Q: The target is a PqqD family protein from an unclassified Sphingomonas: MIDDHSIIRRRPDLITADVDGESIVLNSVTGTFYQLNASAARIWQLVESPQTLAAMVAHLTERFDVTAEQCRVDVLELIESLQGRGLVETA

The starting binder is a nanobody, numbered sequentially along its chain: QVQLVESGGGLVQAGGSLRLSCAVSGRTFIFATFGWFRQAPGKEREFVATISWGEPYTLYADSVKGRFTISRDTAKNMVFLQMNSLKIEDTALYYCAVQDPFGLSDSGNEKGYDYWGQGTQVTVSS

Backbone model:
């Protein structure tokens, strides 16, 4: 269960390449590739260092024309998707 | 559920301009990317341009750089394609589409797009 104080970080053994504002993420253990669009790549950049959900929402709310409530819902959905794909974990 | 409806197509002379609109219904995810694709008769559908919804990052196919501009209006929930200096080879059915943020393909690949409009026809005459 992810809440505002959960720390989100990249899993180990991942290799990132940035291409034209998008990211390619390789799981070096499984050989699986993921293409992240520009928006998902932004989140991926934020979790280069461990981040709380609250910190990510604050950062994005400064840049996006969106309420904190809408931003939180969308960030949580994206983080859960990354977690389900084995790209991030909670600490 | 996102629904997309294109409009603004028509007949235009070479060298002319046309602006396509894509009305987006439903809740728009801030990490969504919208794209314009086109398909000429007898050809495969090809990438034209993309724009990210939240922070407007854009990409263009080489064939349209400098002539076409993609934009969006978050207040009106719309995506636009301004097409200038139109050429006969721009004749095609133009589609608006929206991408899942976790595509197994880049934003220029139609396989990464989950929802598509019906298309609007653009015909460029000499």
């Amino acid at each position: 269960m992810i809440d505002d104080h959960s720390i989100i970080r990249r899993r180990p053994d991942l290799i990132t390449a940035d291409v034209d504002g998008e990211s390619i993420v390789l799981n070096s253990v499984t050989g699986t590739f993921y293409q992240l669009n520009a928006s998902a790549a932004r989140i991926w950049q934020l979790v280069e260092s461990p981040q709380t959900l609250a910190a990510m929402v604050a950062h994005l709310t400064e840049r996006f024309d969106v309420t904190a409530e809408q931003c939180r819902v969308d960030v949580l959905e994206l983080i859960e998707s990354l977690q389900g794909r084995g790209l991030v974990e909670t600490a | 559920q996102v629904q997309l409806v294109e409009s603004g197509g028509g007949l235009v002379q070479a060298g002319g301009s046309l602006r396509l609109s894509c009305a987006v219904s439903g809740r728009t995810f801030i990490f969504a990317t919208f794209g314009w694709f086109r398909q000429a008769p007898g050809k495969e559908r090809e990438f034209v341009a993309t724009i990210s919804w939240g922070e407007p990052y854009t990409l263009y196919a080489d064939s349209v750089k400098g002539r076409f501009t993609i934009s969006r209006d978050t207040a009106k929930n719309m995506v636009f394609l301004q097409m200038n200096s139109l050429k006969i080879e721009d004749t095609a059915l133009y589609y608006c589409a929206v991408q899942d943020p976790f595509g197994l393909s880049d934003s220029g690949n139609e396989k990464g797009y989950d929802y598509w409009g019906q298309g609007t026809q653009v015909t460029v005459s000499s």

A: Every structure and binding outcome here is a computed prediction rather than a measurement.

Q: Binder F29, in CDR1, lies against target D74. What does F29S do?

A: Predicted affinity increases, and this variant becomes the parent sequence. Serine only grazes D74, while binder R27 gains a salt bridge to target E77. Binder Y57 and S107 lose hydrogen bonds to target D20 and E22, respectively. Removing the ring may let R27 settle against the acidic helix.

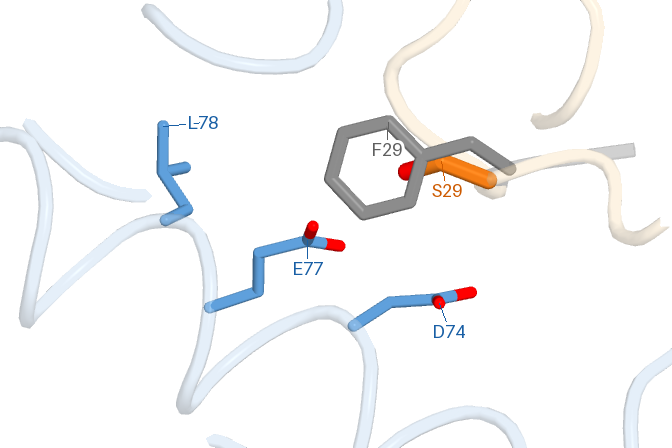
F29S beside target D74, E77 and L78, with the old side chain gray, the new one orange and target residues blue. Here and below, any dashes link polar atoms that lie close in one sampled model; the text follows the consensus of the predictions, so the two can differ.

Q: In CDR3, binder F102 touches target L36, L78, S81 and R85. What about F102L?

A: Computed binding goes up, and the substitution is kept. Leucine rests on target E77, binder L104 picks up target L36 and L82, and the backbone hydrogen bond with target N37 passes from binder P101 to G103. The gain may come from this rearrangement of the loop.

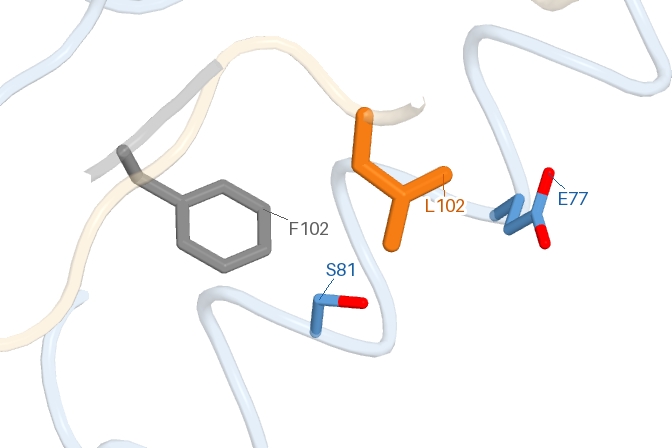
F102L near target E77 and S81, with the old binder overlaid on the new pose.

Q: Binder T33 hydrogen-bonds to target N37. How does T33I fare?

A: Predicted affinity is about the same, so threonine stays. The pose shifts, with isoleucine contacting target N37, A38 and S39. New backbone hydrogen bonds form while several CDR3 contacts disappear, perhaps an even trade.

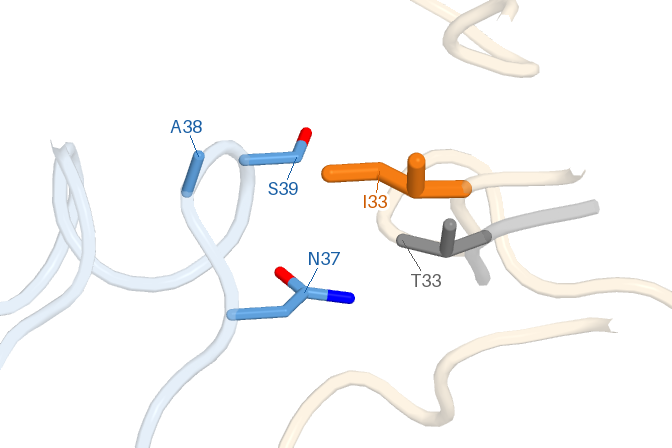
T33I with target N37, A38 and S39.

Q: Binder L102 rests on target E77, and binder D106 touches target Y34 and forms a salt bridge with R85. What follows from L102I/D106S?

A: Predicted affinity increases, and both enter the parent sequence. In a shifted pose, isoleucine nestles among target Y34, L36, L78, S81, L82 and R85, while serine only brushes target E22 and Q35. Binder P101 and G103 pair backbone to backbone with target N37 and Q35. Filling this largely hydrophobic patch plausibly helps, though neither substitution is tested alone.

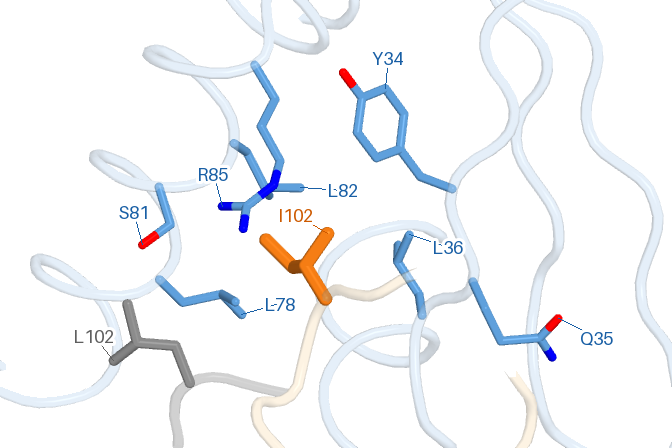
L102I among target Y34, Q35, L36, L78, S81, L82 and R85, with the old binder overlaid on the new pose.

Q: Binder I30 sits against target F64 and D74, with a backbone hydrogen bond to D74. What happens with I30N?

A: Computed binding goes down sharply, so isoleucine remains. Asparagine keeps the F64 contact and the backbone bond, and adds a hydrogen bond to D74. That bond probably cannot repay the cost of taking a polar amide out of water and into a partly hydrophobic site.

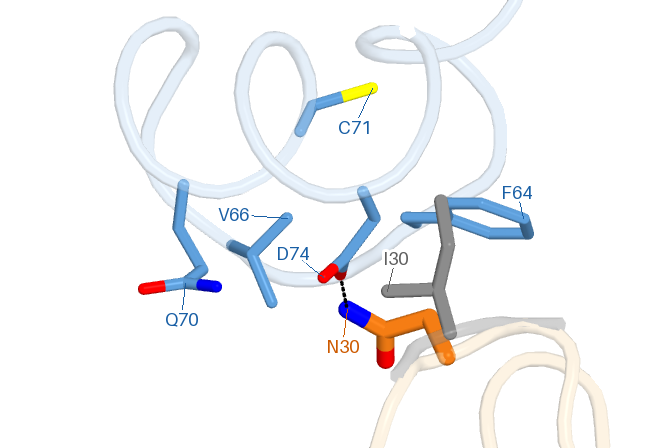
I30N with target F64, V66, Q70, C71 and D74.

Q: Binder A32 makes only slight contact with target N37. And A32S?

A: Computed binding holds steady, and the parent sequence stands. Serine is just as marginal at N37, so its hydroxyl seems to have little to offer.

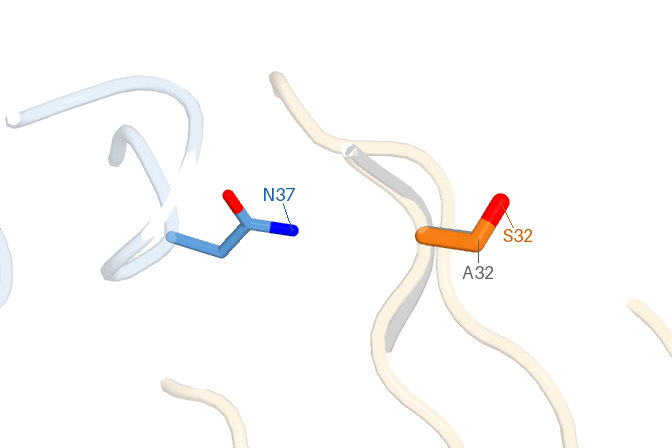
A32S beside target N37.

Q: In CDR2, binder S52 skims target A38 and S39, and binder G54 skims target F64. Binder G103 has its backbone bond with target Q35. What does S52L/G54L/G103S give?

A: An increase in predicted affinity, and all three are carried forward. Binder L52 presses on target A38, L54 covers target S39 and F64, and S103 retains the backbone bond. Binder I30 trades target F64 for Q70. The leucines likely bury surface that the small residues could hardly reach, but the credit belongs to the set.

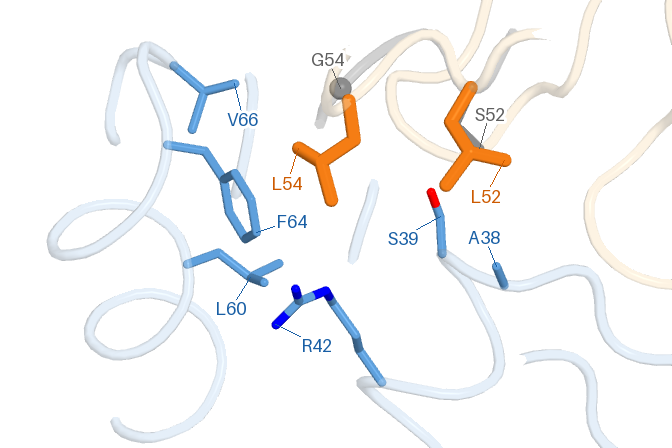
G54L and S52L with target A38, S39, R42, L60, F64 and V66.

Q: Binder L52 now contacts target A38, while binder S105 scarcely reaches target Q35. What about L52F/S105A?

A: There is no real change in predicted affinity, and neither is kept. Phenylalanine still contacts A38, and alanine gains packing and a backbone hydrogen bond with target F33. Losses may offset this: binder I30 leaves target V66, binder P101 leaves target L78, and binder S107 loses a hydrogen bond to target E22 that the parent sequence has regained.

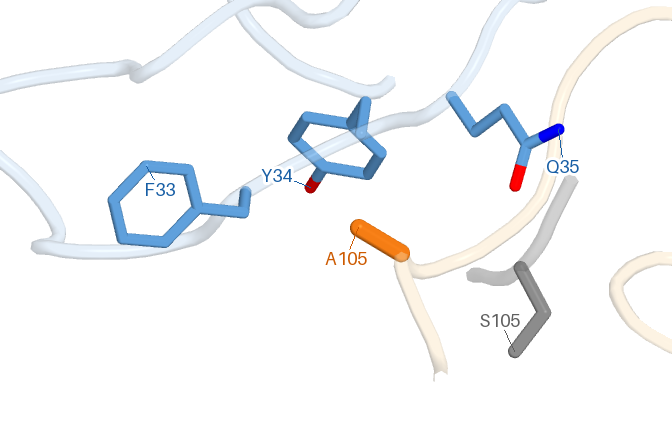
S105A with target F33, Y34 and Q35.

Q: Suppose binder T33, hydrogen-bonded to target N37, changes too, giving T33I/L52F/S105A?

A: Predicted affinity decreases, so the variant is set aside. Isoleucine contacts target N37, A38 and S39, phenylalanine also meets A38 and S39, and alanine engages target F33 and Y34. However, binder I30 loses target V66, and both P101 and I102 lose target L78. T33I is neutral in an earlier parent sequence, so two enlarged side chains sharing one spot may be unseating CDR3.

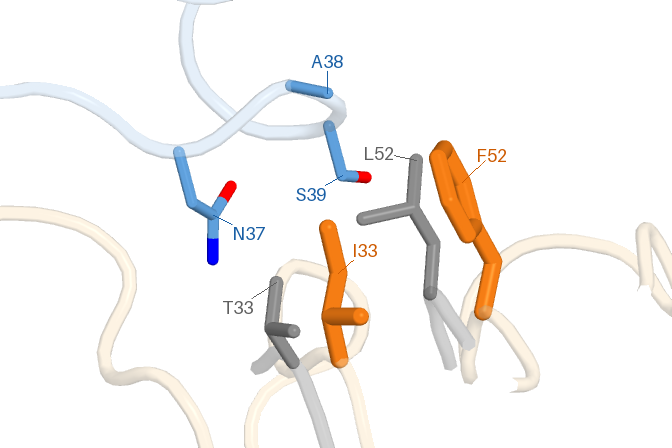
T33I and L52F with target A38, S39 and N37.

Q: Binder R27 forms salt bridges with target D74 and E77, binder Q99 grazes target N37, and binder I102 fills the patch around target L78. How does R27Y/Q99S/I102S do?

A: Computed binding goes down a long way, and none is retained. Tyrosine hydrogen-bonds to D74 without the salt bridges, binder S99 has no stable contact, and S102 makes only a backbone hydrogen bond to target S81. The backbone pairing with target Q35 and N37 also disappears. Losing the hydrophobic anchor is a likely cause, though the other substitutions may contribute.

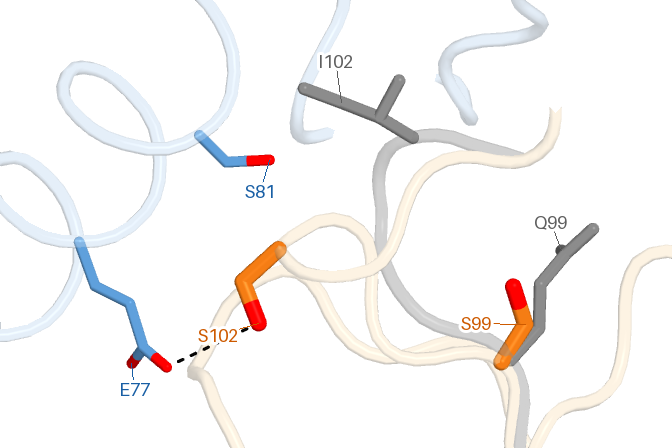
I102S and Q99S with target E77 and S81, the old binder overlaid on the new pose.

Q: Binder I30 now touches target V66, Q70, C71 and D74, keeping its backbone bond to D74. What does I30D do?

A: Predicted affinity decreases greatly, and the parent sequence is unchanged. The variant cannot be placed reliably, so its contacts are unknown. As with asparagine, a polar group probably suits this site poorly, and a negative charge could also repel D74.

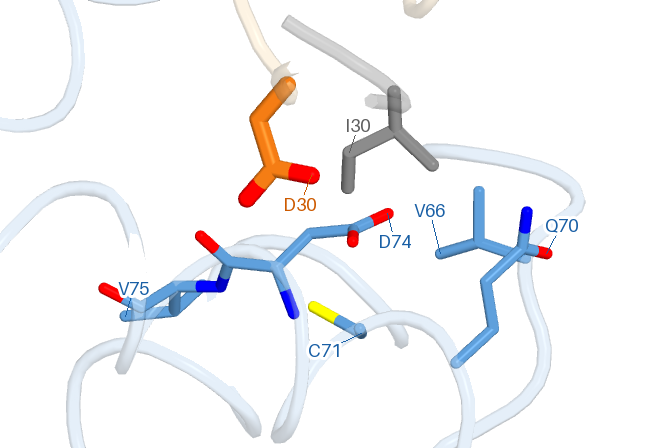
I30D overlaid on the earlier design's pose, with target V66, Q70, C71, D74 and V75.

Q: Binder L104 lightly brushes target F33, Y34 and Q35. What comes of L104F?

A: Computed binding goes down, so leucine stays. The ring lies against target T32 and Y34, but binder I30, P101 and S107 lose interactions with target V66, L78 and E22, respectively. Accommodating it may disturb the wider fit.

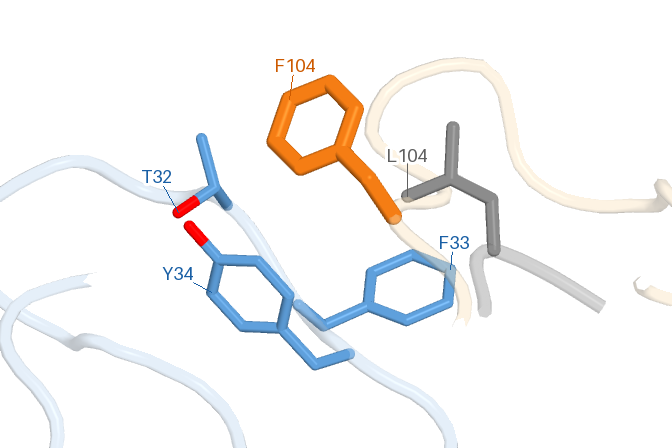
L104F with target T32, F33 and Y34.

Q: Binder S106 sits at the fringe of target E22 and Q35. And S106G?

A: Predicted affinity stays level, and serine is retained. Glycine makes a backbone hydrogen bond to Q35, a gain perhaps cancelled by greater loop flexibility.

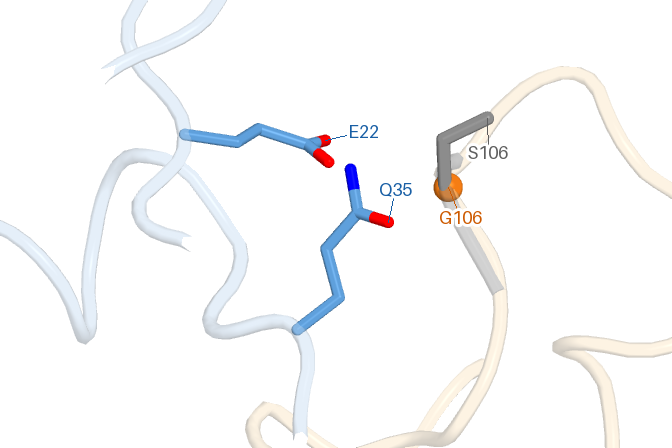
S106G with target E22 and Q35.

Q: Binder F31 sits among target S39, I43, L60, D74, V75 and L78, with a backbone bond to N37. Binder L54 covers target S39 and F64, and binder S103 pairs with target Q35. What about F31N/L54F/S103R?

A: There is a large decrease in predicted affinity, and the variant is dropped. No dependable binding arrangement emerges. Removing the ring from its hydrophobic pocket is a plausible cause, but the bulkier residues at 54 and 103 cannot be ruled out.

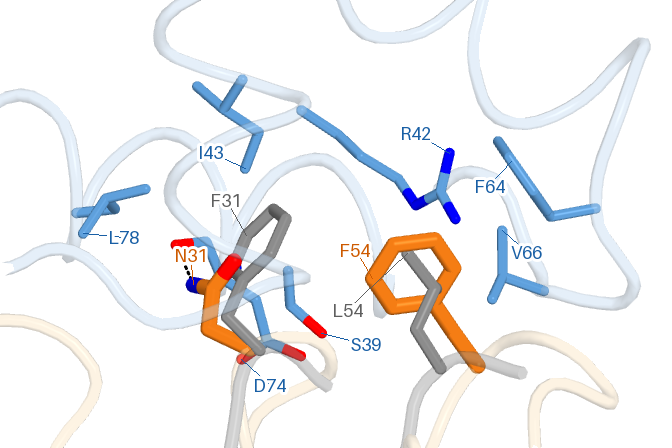
F31N and L54F with target S39, R42, I43, F64, V66, D74 and L78.

Q: Binder T33 hydrogen-bonds to target N37, binder E55 forms a salt bridge with target R42 and touches F64, and binder S105 grazes target Q35. What does T33P/E55D/S105A do?

A: Computed binding goes down steeply, so none is adopted. Proline loses the N37 hydrogen bond, aspartate keeps both of glutamate's contacts, and alanine remains peripheral. Binder P101 also leaves target L78. These modest changes hardly explain so large a fall, although proline might distort the backbone following CDR1's main contacts.

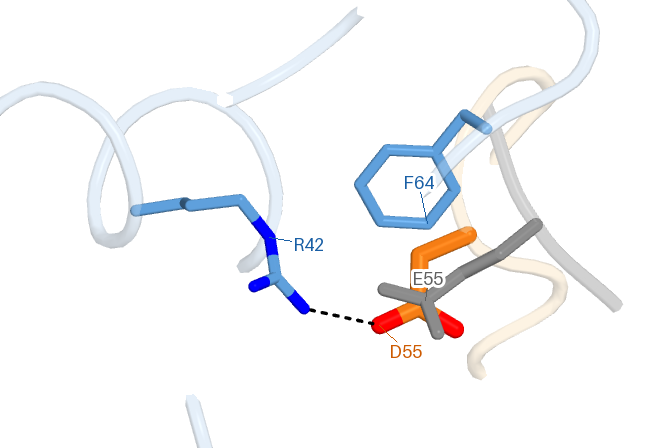
E55D with target R42 and F64.

Q: Binder D100 just reaches target N37, and binder N109 has no lasting target contact. How does D100G/N109S compare?

A: Predicted affinity is essentially unchanged, and the parent sequence stands. Glycine still only skims N37 and serine finds no steady partner, suggesting that neither side chain contributes much.

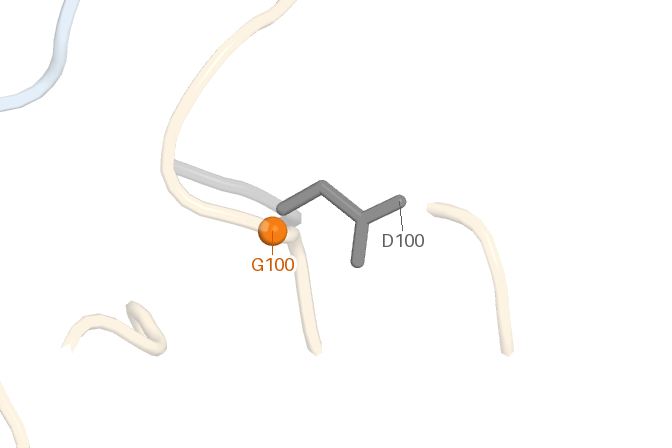
D100G, with no target residue near enough to be drawn.

Q: Binder R27 pairs with the charges of target D74 and E77. What happens with R27K?

A: Computed binding is about the same, and arginine stays. Lysine makes only faint contact with either residue. The salt bridges therefore seem dispensable, at least while a positive charge remains nearby.

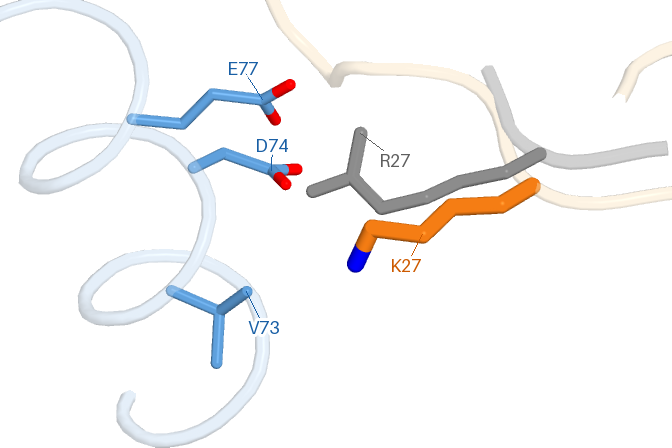
R27K with target V73, D74 and E77.

Q: Binder L52 touches target A38, binder E55 engages target R42 and F64, and binder P101 pairs with the backbone of target N37 and rests on L78. What about L52M/E55F/P101G?

A: Predicted affinity decreases sharply, and the variant is not kept. Methionine spreads over target A38, S39 and R42, and phenylalanine over S39, R42, L60 and F64. Yet the salt bridge is gone, as are the backbone bonds from binder positions 31 and 101 to target N37. The extra packing apparently cannot replace those polar links or proline's rigidity, though the individual effects are unresolved.

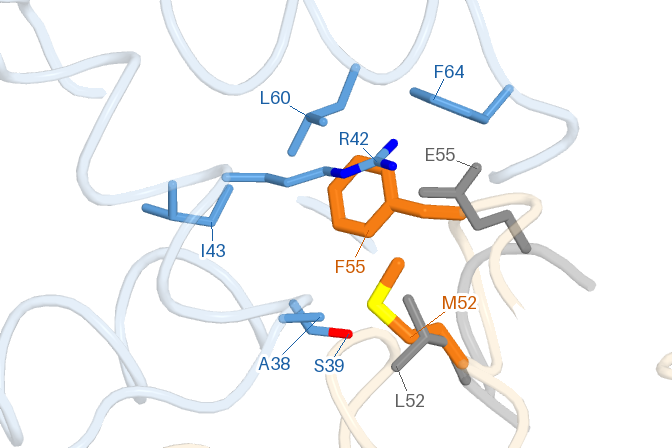
E55F and L52M with target A38, S39, R42, I43, L60 and F64.

Q: Which design is best overall?

A: The one carrying F29S/S52L/G54L/F102I/G103S/D106S. Its predicted affinity is far above that of the starting nanobody, and its interface is modelled with confidence.

Its sequence is: QVQLVESGGGLVQAGGSLRLSCAVSGRTSIFATFGWFRQAPGKEREFVATILWLEPYTLYADSVKGRFTISRDTAKNMVFLQMNSLKIEDTALYYCAVQDPISLSSSGNEKGYDYWGQGTQVTVSS

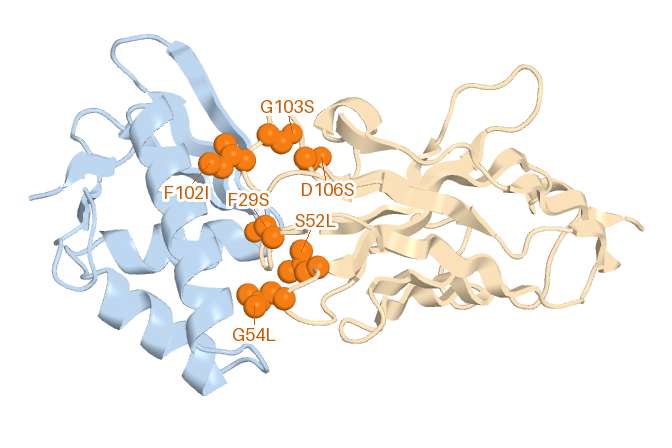
The whole final complex, with the target pale blue, the binder pale orange and side chains that differ from the start as orange spheres.

Q: What does this target want from a binder?

A: The predictions favor hydrophobic anchors from CDR1 and CDR3. Binder I30 lies against target V66 and C71, the ring of binder F31 sits among target I43, L60, V75 and L78, and the branched binder I102 fills the patch around target L36, L78 and L82. In CDR2, leucines at 52 and 54, favored together with S103, cover target A38, S39 and F64. At binder position 29, serine is preferred to phenylalanine.

Polar contacts frame this packing. The favored design pairs the backbones of binder P101 and S103 with target N37 and Q35, and hydrogen-bonds binder T33 to target N37. It also places an acidic residue at binder position 55 opposite target R42, and a basic one at 27 near target D74 and E77.

The predictions most directly disfavor asparagine or aspartate at binder position 30 and, less strongly, phenylalanine at 104. From combined substitutions, and so with less certainty, they also argue against polar residues at 31 or 102, proline at 33, enlarging 33 and 52 together, and giving up E55 and P101 for extra packing.